The target, a STAS-like domain-containing protein from Aliarcobacter skirrowii: MKIDIKEVIQRPQATVRTDGVKVYEAIEKLLDNKEKVEVDFSKITMVVSSFLNAAIGKLYGKYDEQFINENVKMIGLCEDDMELLNDIVIPNAKSFFENQNRIEKIEKNILGE

The starting binder, a 63-residue minibinder: SRRKRIMKKIKKQLFDLFTPLDYMELDVKALGGEEADKTVKIIRTIRGIALEIFIELFKNDPN

Computed backbone of the complex, before any changes:
């Protein structure tokens, strides 16, 4: 299933965090319906990390990395932006949500046994 | 080119600047309350100013 980002956010600039949340919700809906997702940046002229953190990074708070790798594909993203996604956006998202999961596990073991 | 290498470096620096602000906003929202709400607005203001840097430098140089 293809998500046309320009159709979702109604502008060619993917620069706003709240627009990133809209794209995340579209991806989440398809994944929860057991569909593979192609995230199409081909009509997008500008991408900023705050958009990518909200749209793509947020997936790592709900889904395992292997599941994301198998079910979510980026298409039409230029080489420089794909590099920034892989080297900055994804590693920081993994670190953020991994830390939250570890804290929650410790709290459950201490408080709820 | 030298210009292209510098612009790529700046874009990476801006990505590194926005990302801590995004995650700080999430952490501050989790604190809750009036002080947290005020702090989120400050974080959003800082991010908005930084976005102006990105737009100004890259408005005629998409890559």
């Amino acid at each position: 299933m293809k998500i046309d980002i320009k159709e979702v956010i109604q502008r060619p600039q993917a620069t706003v965090r709240t627009d990133g949340v809209k794209v995340y919700e579209a991806i989440e809906k398809l994944l929860d319906n057991k569909e593979k997702v192609e995230v199409d940046f081909s009509k997008i002229t500008m991408v900023v990390s705050s958009f990518l953190n909200a749209a793509i990074g947020k997936l790592y708070g709900k889904y395992d990395e292997q599941f994301i790798n198998e079910n979510v594909k980026m298409i039409g993203l230029c080489e420089d932006d794909m590099e920034l996604l892989n080297d900055i956006v994804i590693p920081n998202a993994k670190s953020f949500f991994e830390n939250q999961n570890r804290i929650e596990k410790i709290e459950k073991n201490i408080l709820g046994e | 080119s030298r210009r292209k290498r510098i612009m790529k470096k700046i874009k990476k620096q801006l990505f590194d600047l926005f990302t801590p602000l995004d995650y700080m906003e999430l952490d501050v929202k989790a604190l809750g309350g009036e002080e947290a709400d005020k702090t989120v607005k400050i974080i959003r203001t800082i991010r908005g100013i930084a976005l102006e840097i990105f737009i100004e430098l890259f408005k005629n140089d998409p890559n």

The site combined a target loop carrying Met46 and Val48, a polar patch at Ser49, Ser50 and Asn53, and a helical stretch running from acidic Asp80, Asp81 and Glu83 past Leu84 and Ile88 to Phe96. The binder lay across it mainly with its first helix, while its second reached the target's Thr15, Met46 and Val48. Every structure and effect described here was computed rather than measured.

The first mutant, Y23G+D27L, was predicted to bind far worse than the starting design. The binder's Tyr23 had rested against the target's Asn92, Ala93 and Phe96, while Asp27 only grazed Phe96. The mutant could not be placed reliably on the target. Losing the aromatic ring was a likely cause, although the swaps were not separated.

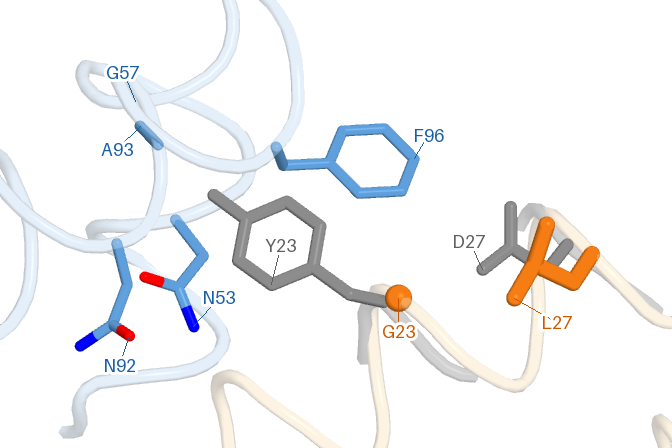
Y23G+D27L laid onto the earlier pose near the target's Asn92, Ala93 and Phe96, with old side chains gray, new ones orange and target residues blue. Each close-up shows one of several predicted models, with close polar atoms joined by dashes; the discussion ignores those that don't recur across predictions.

Set against the starting design, P20A was far superior in predicted binding. Neither proline nor alanine at this first-helix position kept steady contact with the target. Nearby, the binder's Thr19 gained a hydrogen bond to the target's Ser49, and Phe15 lost contact with the target's Leu52 and Val89. Proline lacks the backbone NH that a helix needs, so alanine probably let this stretch settle more regularly. The mutant became the working design.

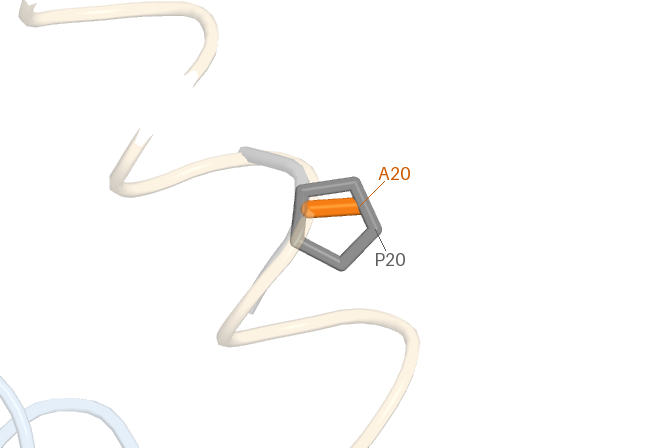
P20A, with no target residue close enough to be drawn.

With D22N, the binder was expected to hold the target far less avidly. Its Asp22, in the first helix, had formed a salt bridge with the target's Arg17 and hydrogen bonds with Ser50 and Asn53. Asparagine is nearly the same shape but neutral, and it left the binding position uncertain, which suggested that the carboxylate itself mattered.

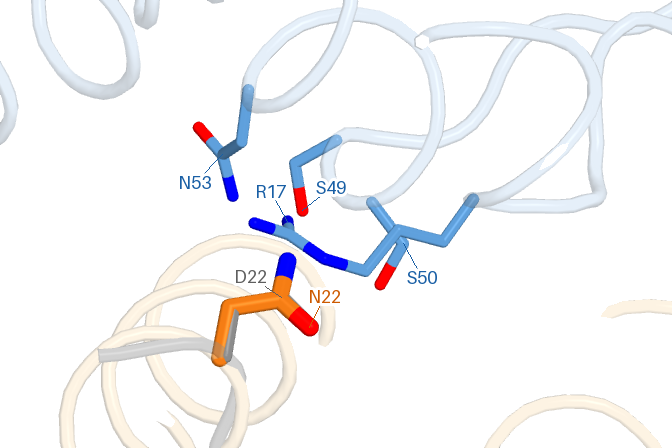
D22N laid onto the earlier pose near the target's Arg17, Ser50 and Asn53.

After Y23F, the modelled interface was much less stable. The binder's new phenylalanine still met the target's Asn92 and Phe96, though no longer Ala93. Only a hydroxyl had been removed, and no hydrogen bond from it to the target had been seen, so the contacts did not explain so large a drop.

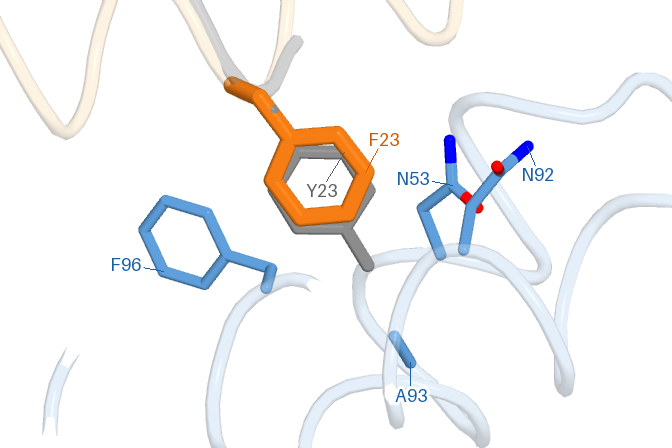
Y23F beside the target's Asn92, Ala93 and Phe96.

The binder bearing F15N+T19F was predicted to stick far worse than the working design. Its Phe15 had lain among the target's Val48, Ser49, Leu84 and Ile88, while Thr19, a turn along, hydrogen-bonded to Ser49 and Asn53 and touched Asn92. No dependable complex emerged. A bulky ring at position 19 could not make those bonds and may have crowded the site, but this pair alone could not assign the blame.

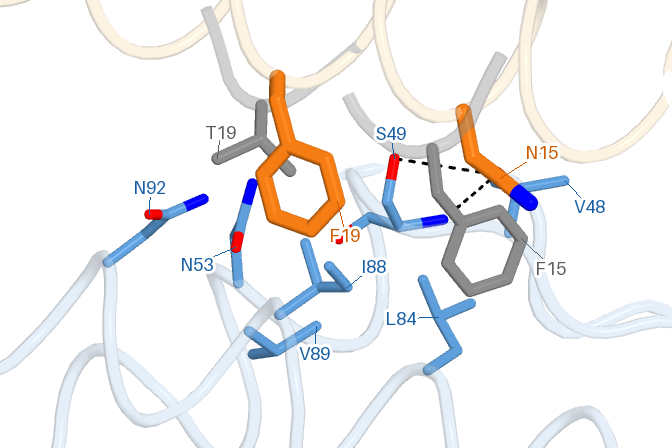
F15N+T19F among the target's Val48, Ser49, Asn53, Leu84, Ile88 and Asn92.

D22M greatly weakened predicted binding and left the binder without a well-defined placement. Methionine could offer neither a charge to the target's Arg17 nor good hydrogen bonds to Ser50 and Asn53. As with asparagine, the missing carboxylate was the probable reason.

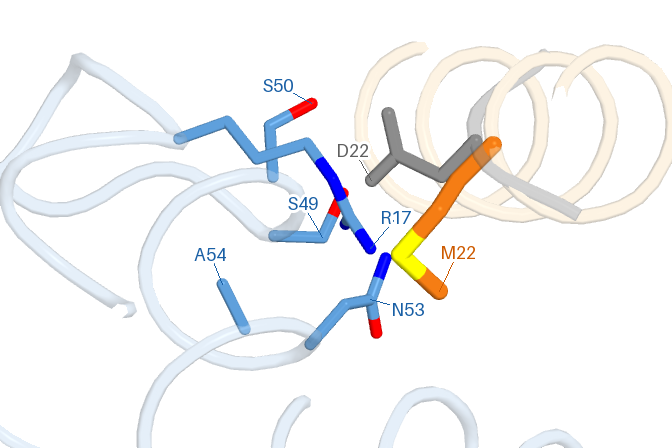
D22M laid onto the earlier pose near the target's Arg17, Ser50 and Asn53.

For K11V+D16P, computed binding deteriorated sharply relative to the working design. The binder's Lys11 had paired with the target's Asp81 and leaned on Leu84, whereas Asp16 only brushed Ile88. The mutant's arrangement on the target was unresolved. A proline in the middle of the main binding helix was the stronger suspect, though neither swap was tested alone.

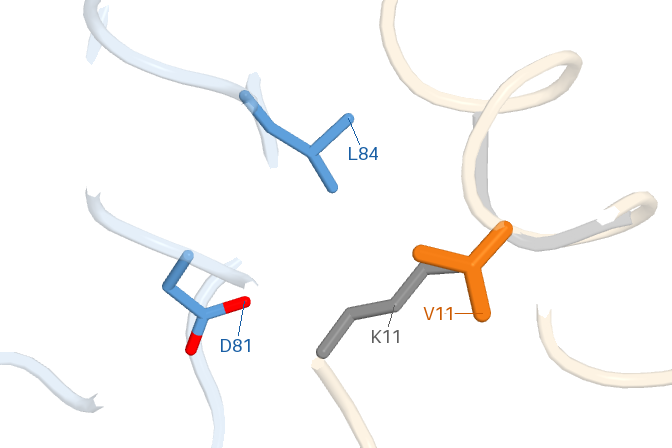
K11V laid onto the earlier pose near the target's Asp81 and Leu84.

The F58Y mutant was essentially indistinguishable from the working design in predicted binding. Both rings, on the binder's second helix, just reached the target's Met46, so the added hydroxyl apparently had little to gain or disturb. The swap was not kept.

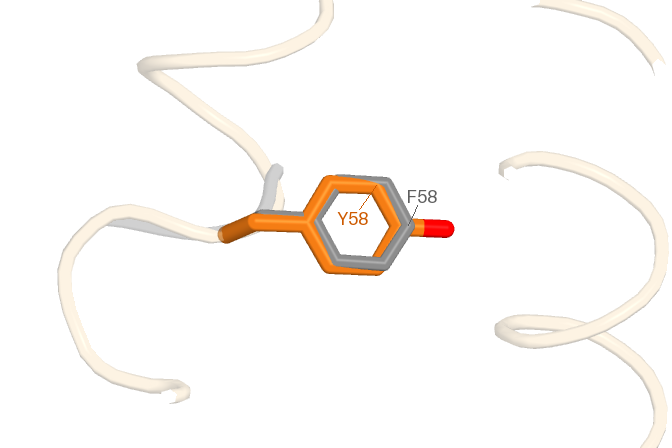
F58Y, with no target residue close enough to be drawn.

With D22G+D27E, the expected grip on the target was far weaker, and no trustworthy pose was found. Glycine removed the binder side chain that had engaged the target's Arg17, Ser50 and Asn53, while the other swap lengthened an acid at the edge of Phe96. The earlier results at position 22 pointed to the glycine.

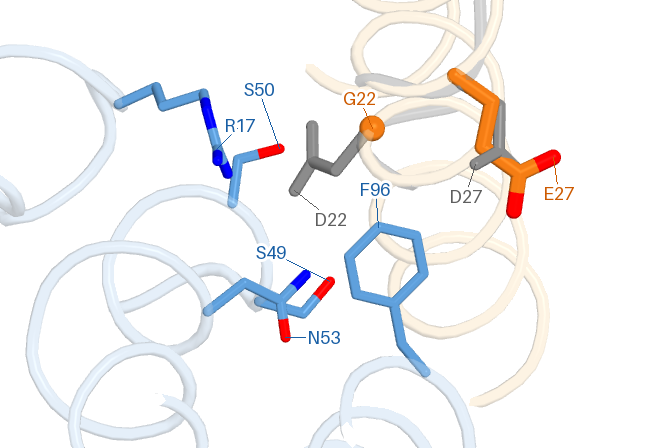
D22G+D27E laid onto the earlier pose near the target's Arg17, Ser50, Asn53 and Phe96.

The interface after T19V+L51F was predicted to be much less stable. Valine matches threonine in shape but lacks the hydroxyl suited to the target's Ser49 and Asn53. On the binder's second helix, phenylalanine put a larger group where Leu51 had touched the target's Thr15. The mutant had no reliable pose, and either lost hydrogen bonds or crowding could have been responsible.

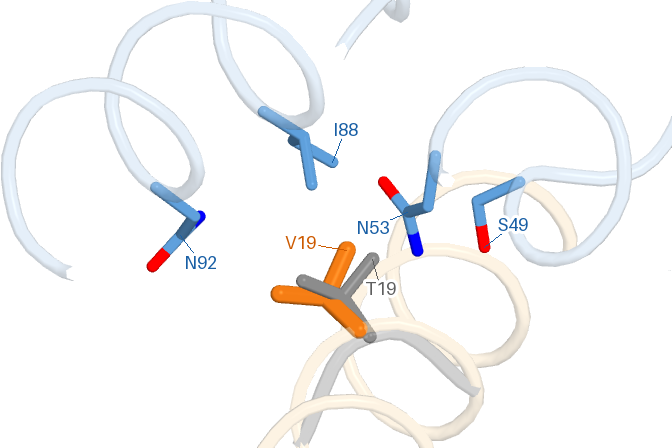
T19V laid onto the earlier pose near the target's Ser49, Asn53 and Asn92.

The binder carrying K4R+I42R stuck better than the working design in the prediction. Neither position 4, in its first helix, nor position 42, in its second, touched the target steadily before or after. The contacts therefore offered no explanation, and neither arginine could be credited separately. Both joined P20A in the working design.

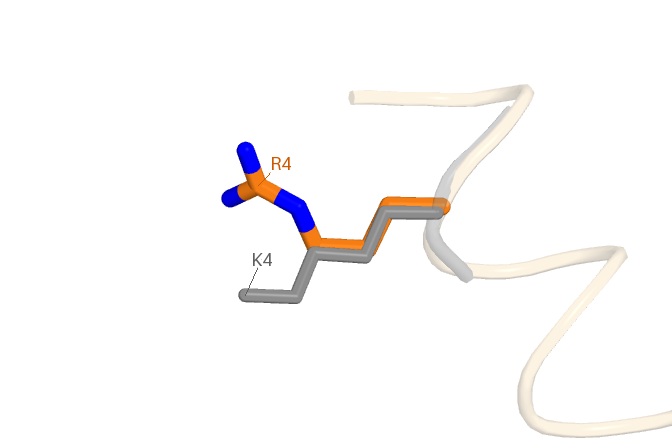
K4R, with no target residue close enough to be drawn.

K12E strongly weakened modelled binding. The binder's Lys12 had lain against the target's Leu84, and glutamate made no lasting contact. The charge reversal may have mattered more than that lost contact, since this end of the helix faced the target's acidic Asp80, Asp81 and Glu83.

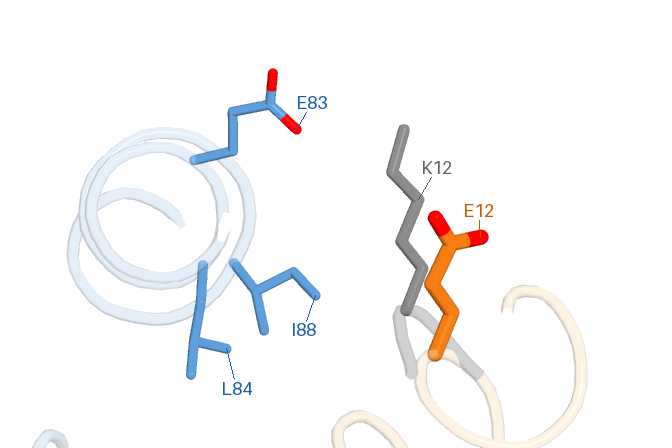
K12E near the target's Glu83, Leu84 and Ile88.

For F15N alone, predicted binding improved on the working design. The binder's Phe15 had touched the target's Val47, Val48, Ser49, Leu84 and Ile88, with a backbone hydrogen bond to Ser49. Asparagine kept that bond and the contacts with Ser49 and Leu84, and added hydrogen bonds to Ser49's backbone and side chain. These apparently outweighed the lost hydrophobic surface, even though the binder's Lys11 also let go of the target's Asp81 and Leu84, and Lys12 of Leu84.

The swap was carried forward. It also made T19F the likelier cause of the drop with F15N+T19F, although that pair had been tested before the arginines were added.

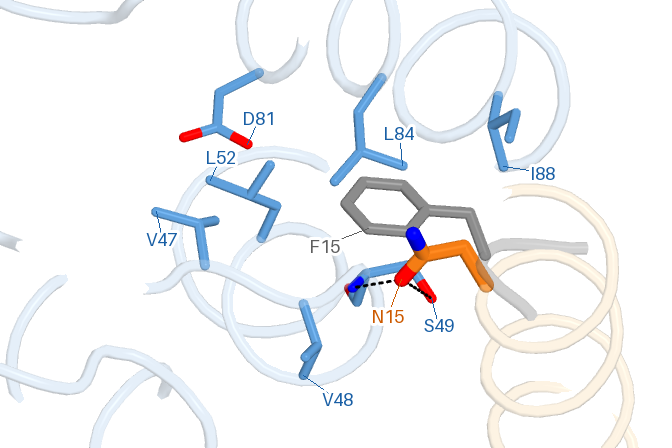
F15N among the target's Val47, Val48, Ser49, Leu84 and Ile88.

Against this new working design, F18R was far inferior in computed binding. The binder's Phe18, in the first helix, had covered the target's Val48, and with arginine the complex could not be modelled with confidence. A flexible, charged side chain was probably a poor cover for that nonpolar surface.

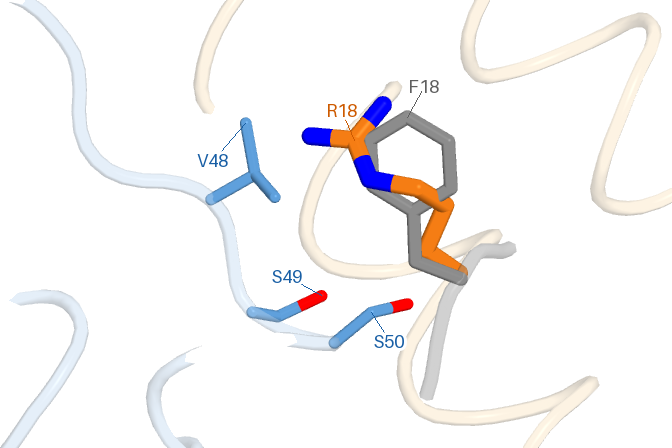
F18R beside the target's Val48, Ser49 and Ser50.

With D27E, the binder was expected to hold the target about as before. The longer side chain made fuller contact with the target's Phe96 than aspartate had, to no evident benefit, and was not adopted. Its tolerance here supported glycine as the harmful part of D22G+D27E.

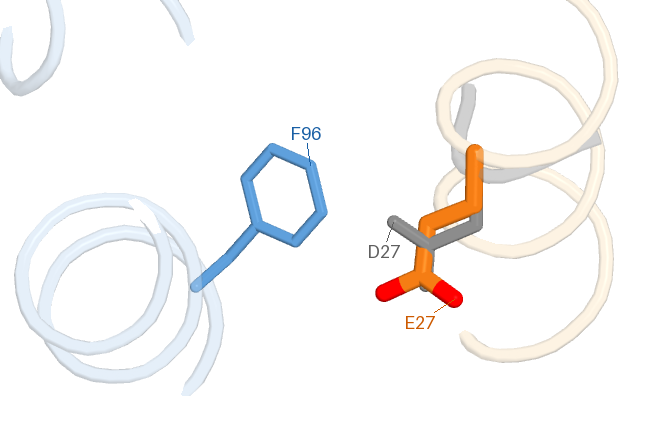
D27E beside the target's Phe96.

After P62R, the modelled interface was about as stable as before. Pro62, in the binder's terminal loop, had only skimmed the target's Thr45, and arginine found no steady partner. The position seemed to contribute little, and the proline stayed.

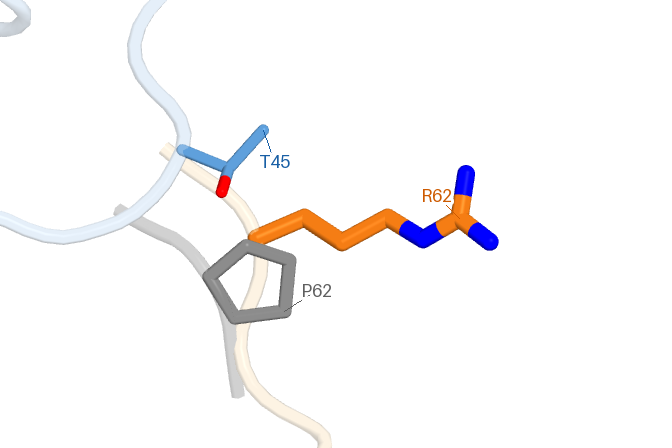
P62R near the target's Thr45.

The binder bearing Y23G+L51E was predicted to stick far worse than the working design, with no settled placement. Glycine removed the ring that met the target's Asn92 and Phe96, and glutamate put a charge where the binder's Leu51 had touched the target's Thr15. The result agreed with the earlier losses on replacing Tyr23, so it said little about position 51 alone.

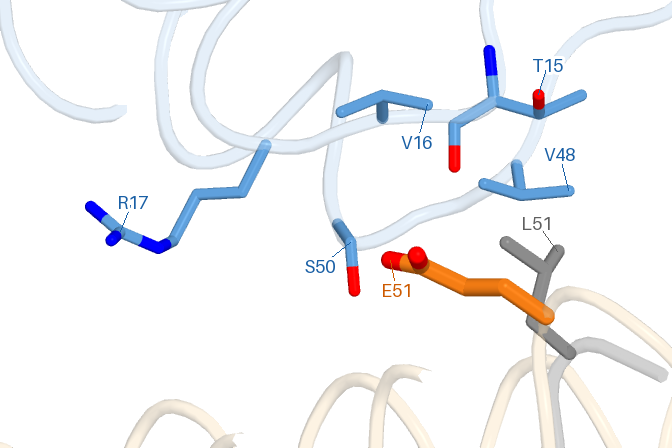
L51E near the target's Thr15, Arg17 and Val48.

D16E had no appreciable effect on predicted binding. Either acid at this first-helix position made only glancing contact with the target's Ile88, so the extra length apparently changed little. The working design kept aspartate.

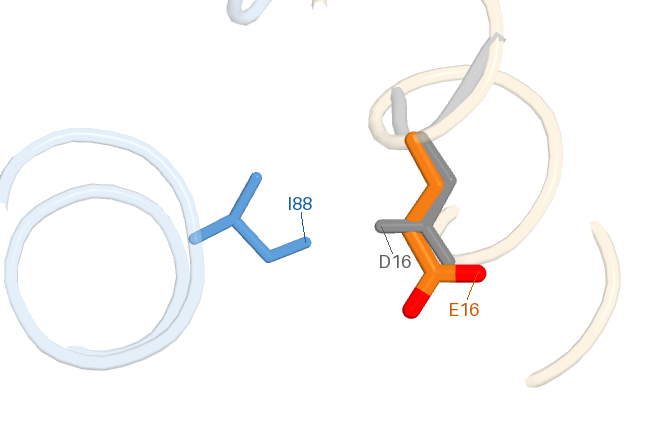
D16E beside the target's Ile88.

The best design overall was K4R+F15N+P20A+I42R, which had a confidently modelled interface and was predicted to bind far better than the start.

Its sequence: SRRRRIMKKIKKQLNDLFTALDYMELDVKALGGEEADKTVKRIRTIRGIALEIFIELFKNDPN

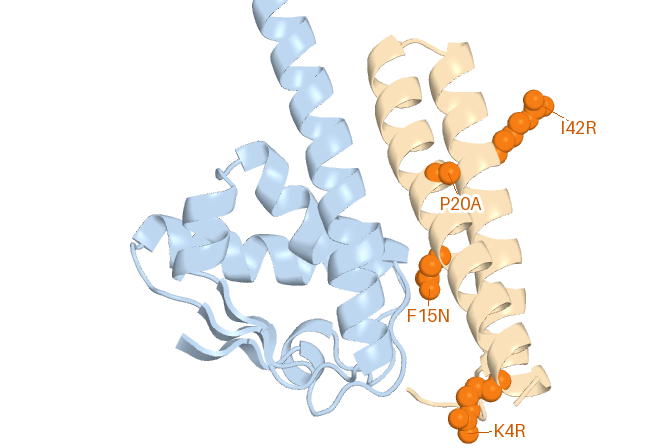
The whole final complex, with the target pale blue, the binder pale orange and side chains that differ from the start shown as orange spheres.

For this target, the predictions favored a polar core on the binder's first helix. Asp22 supplied a carboxylate to the target's Arg17, Ser50 and Asn53, and every mutant without it fared far worse. Asn15 hydrogen-bonded to the target's Ser49 and did better than phenylalanine. Thr19 offered a small hydroxyl-bearing side chain to Ser49 and Asn53, though it was only ever replaced in pairs of swaps.

Around that core, they favored aromatic cover: the binder's Phe18 on the target's Val48, and Tyr23, not phenylalanine, against Asn92 and Phe96. Binder residues Leu26, Leu51 and Phe54 added nonpolar contact with the target's Phe96, Thr15 and Met46–Val48 respectively, and Lys8 paired with the target's Glu83, but none was tested alone. The arginines at binder positions 4 and 42 helped as a pair for reasons that remained unclear, while conservative swaps at 16, 27 and 58 and arginine at 62 made little difference.

The predictions argued against proline within the binding helix, an acid at binder position 12 near the target's acidic patch, arginine in place of Phe18, and any loss of Asp22's charge. Nonpolar replacements for Thr19 were also suspect.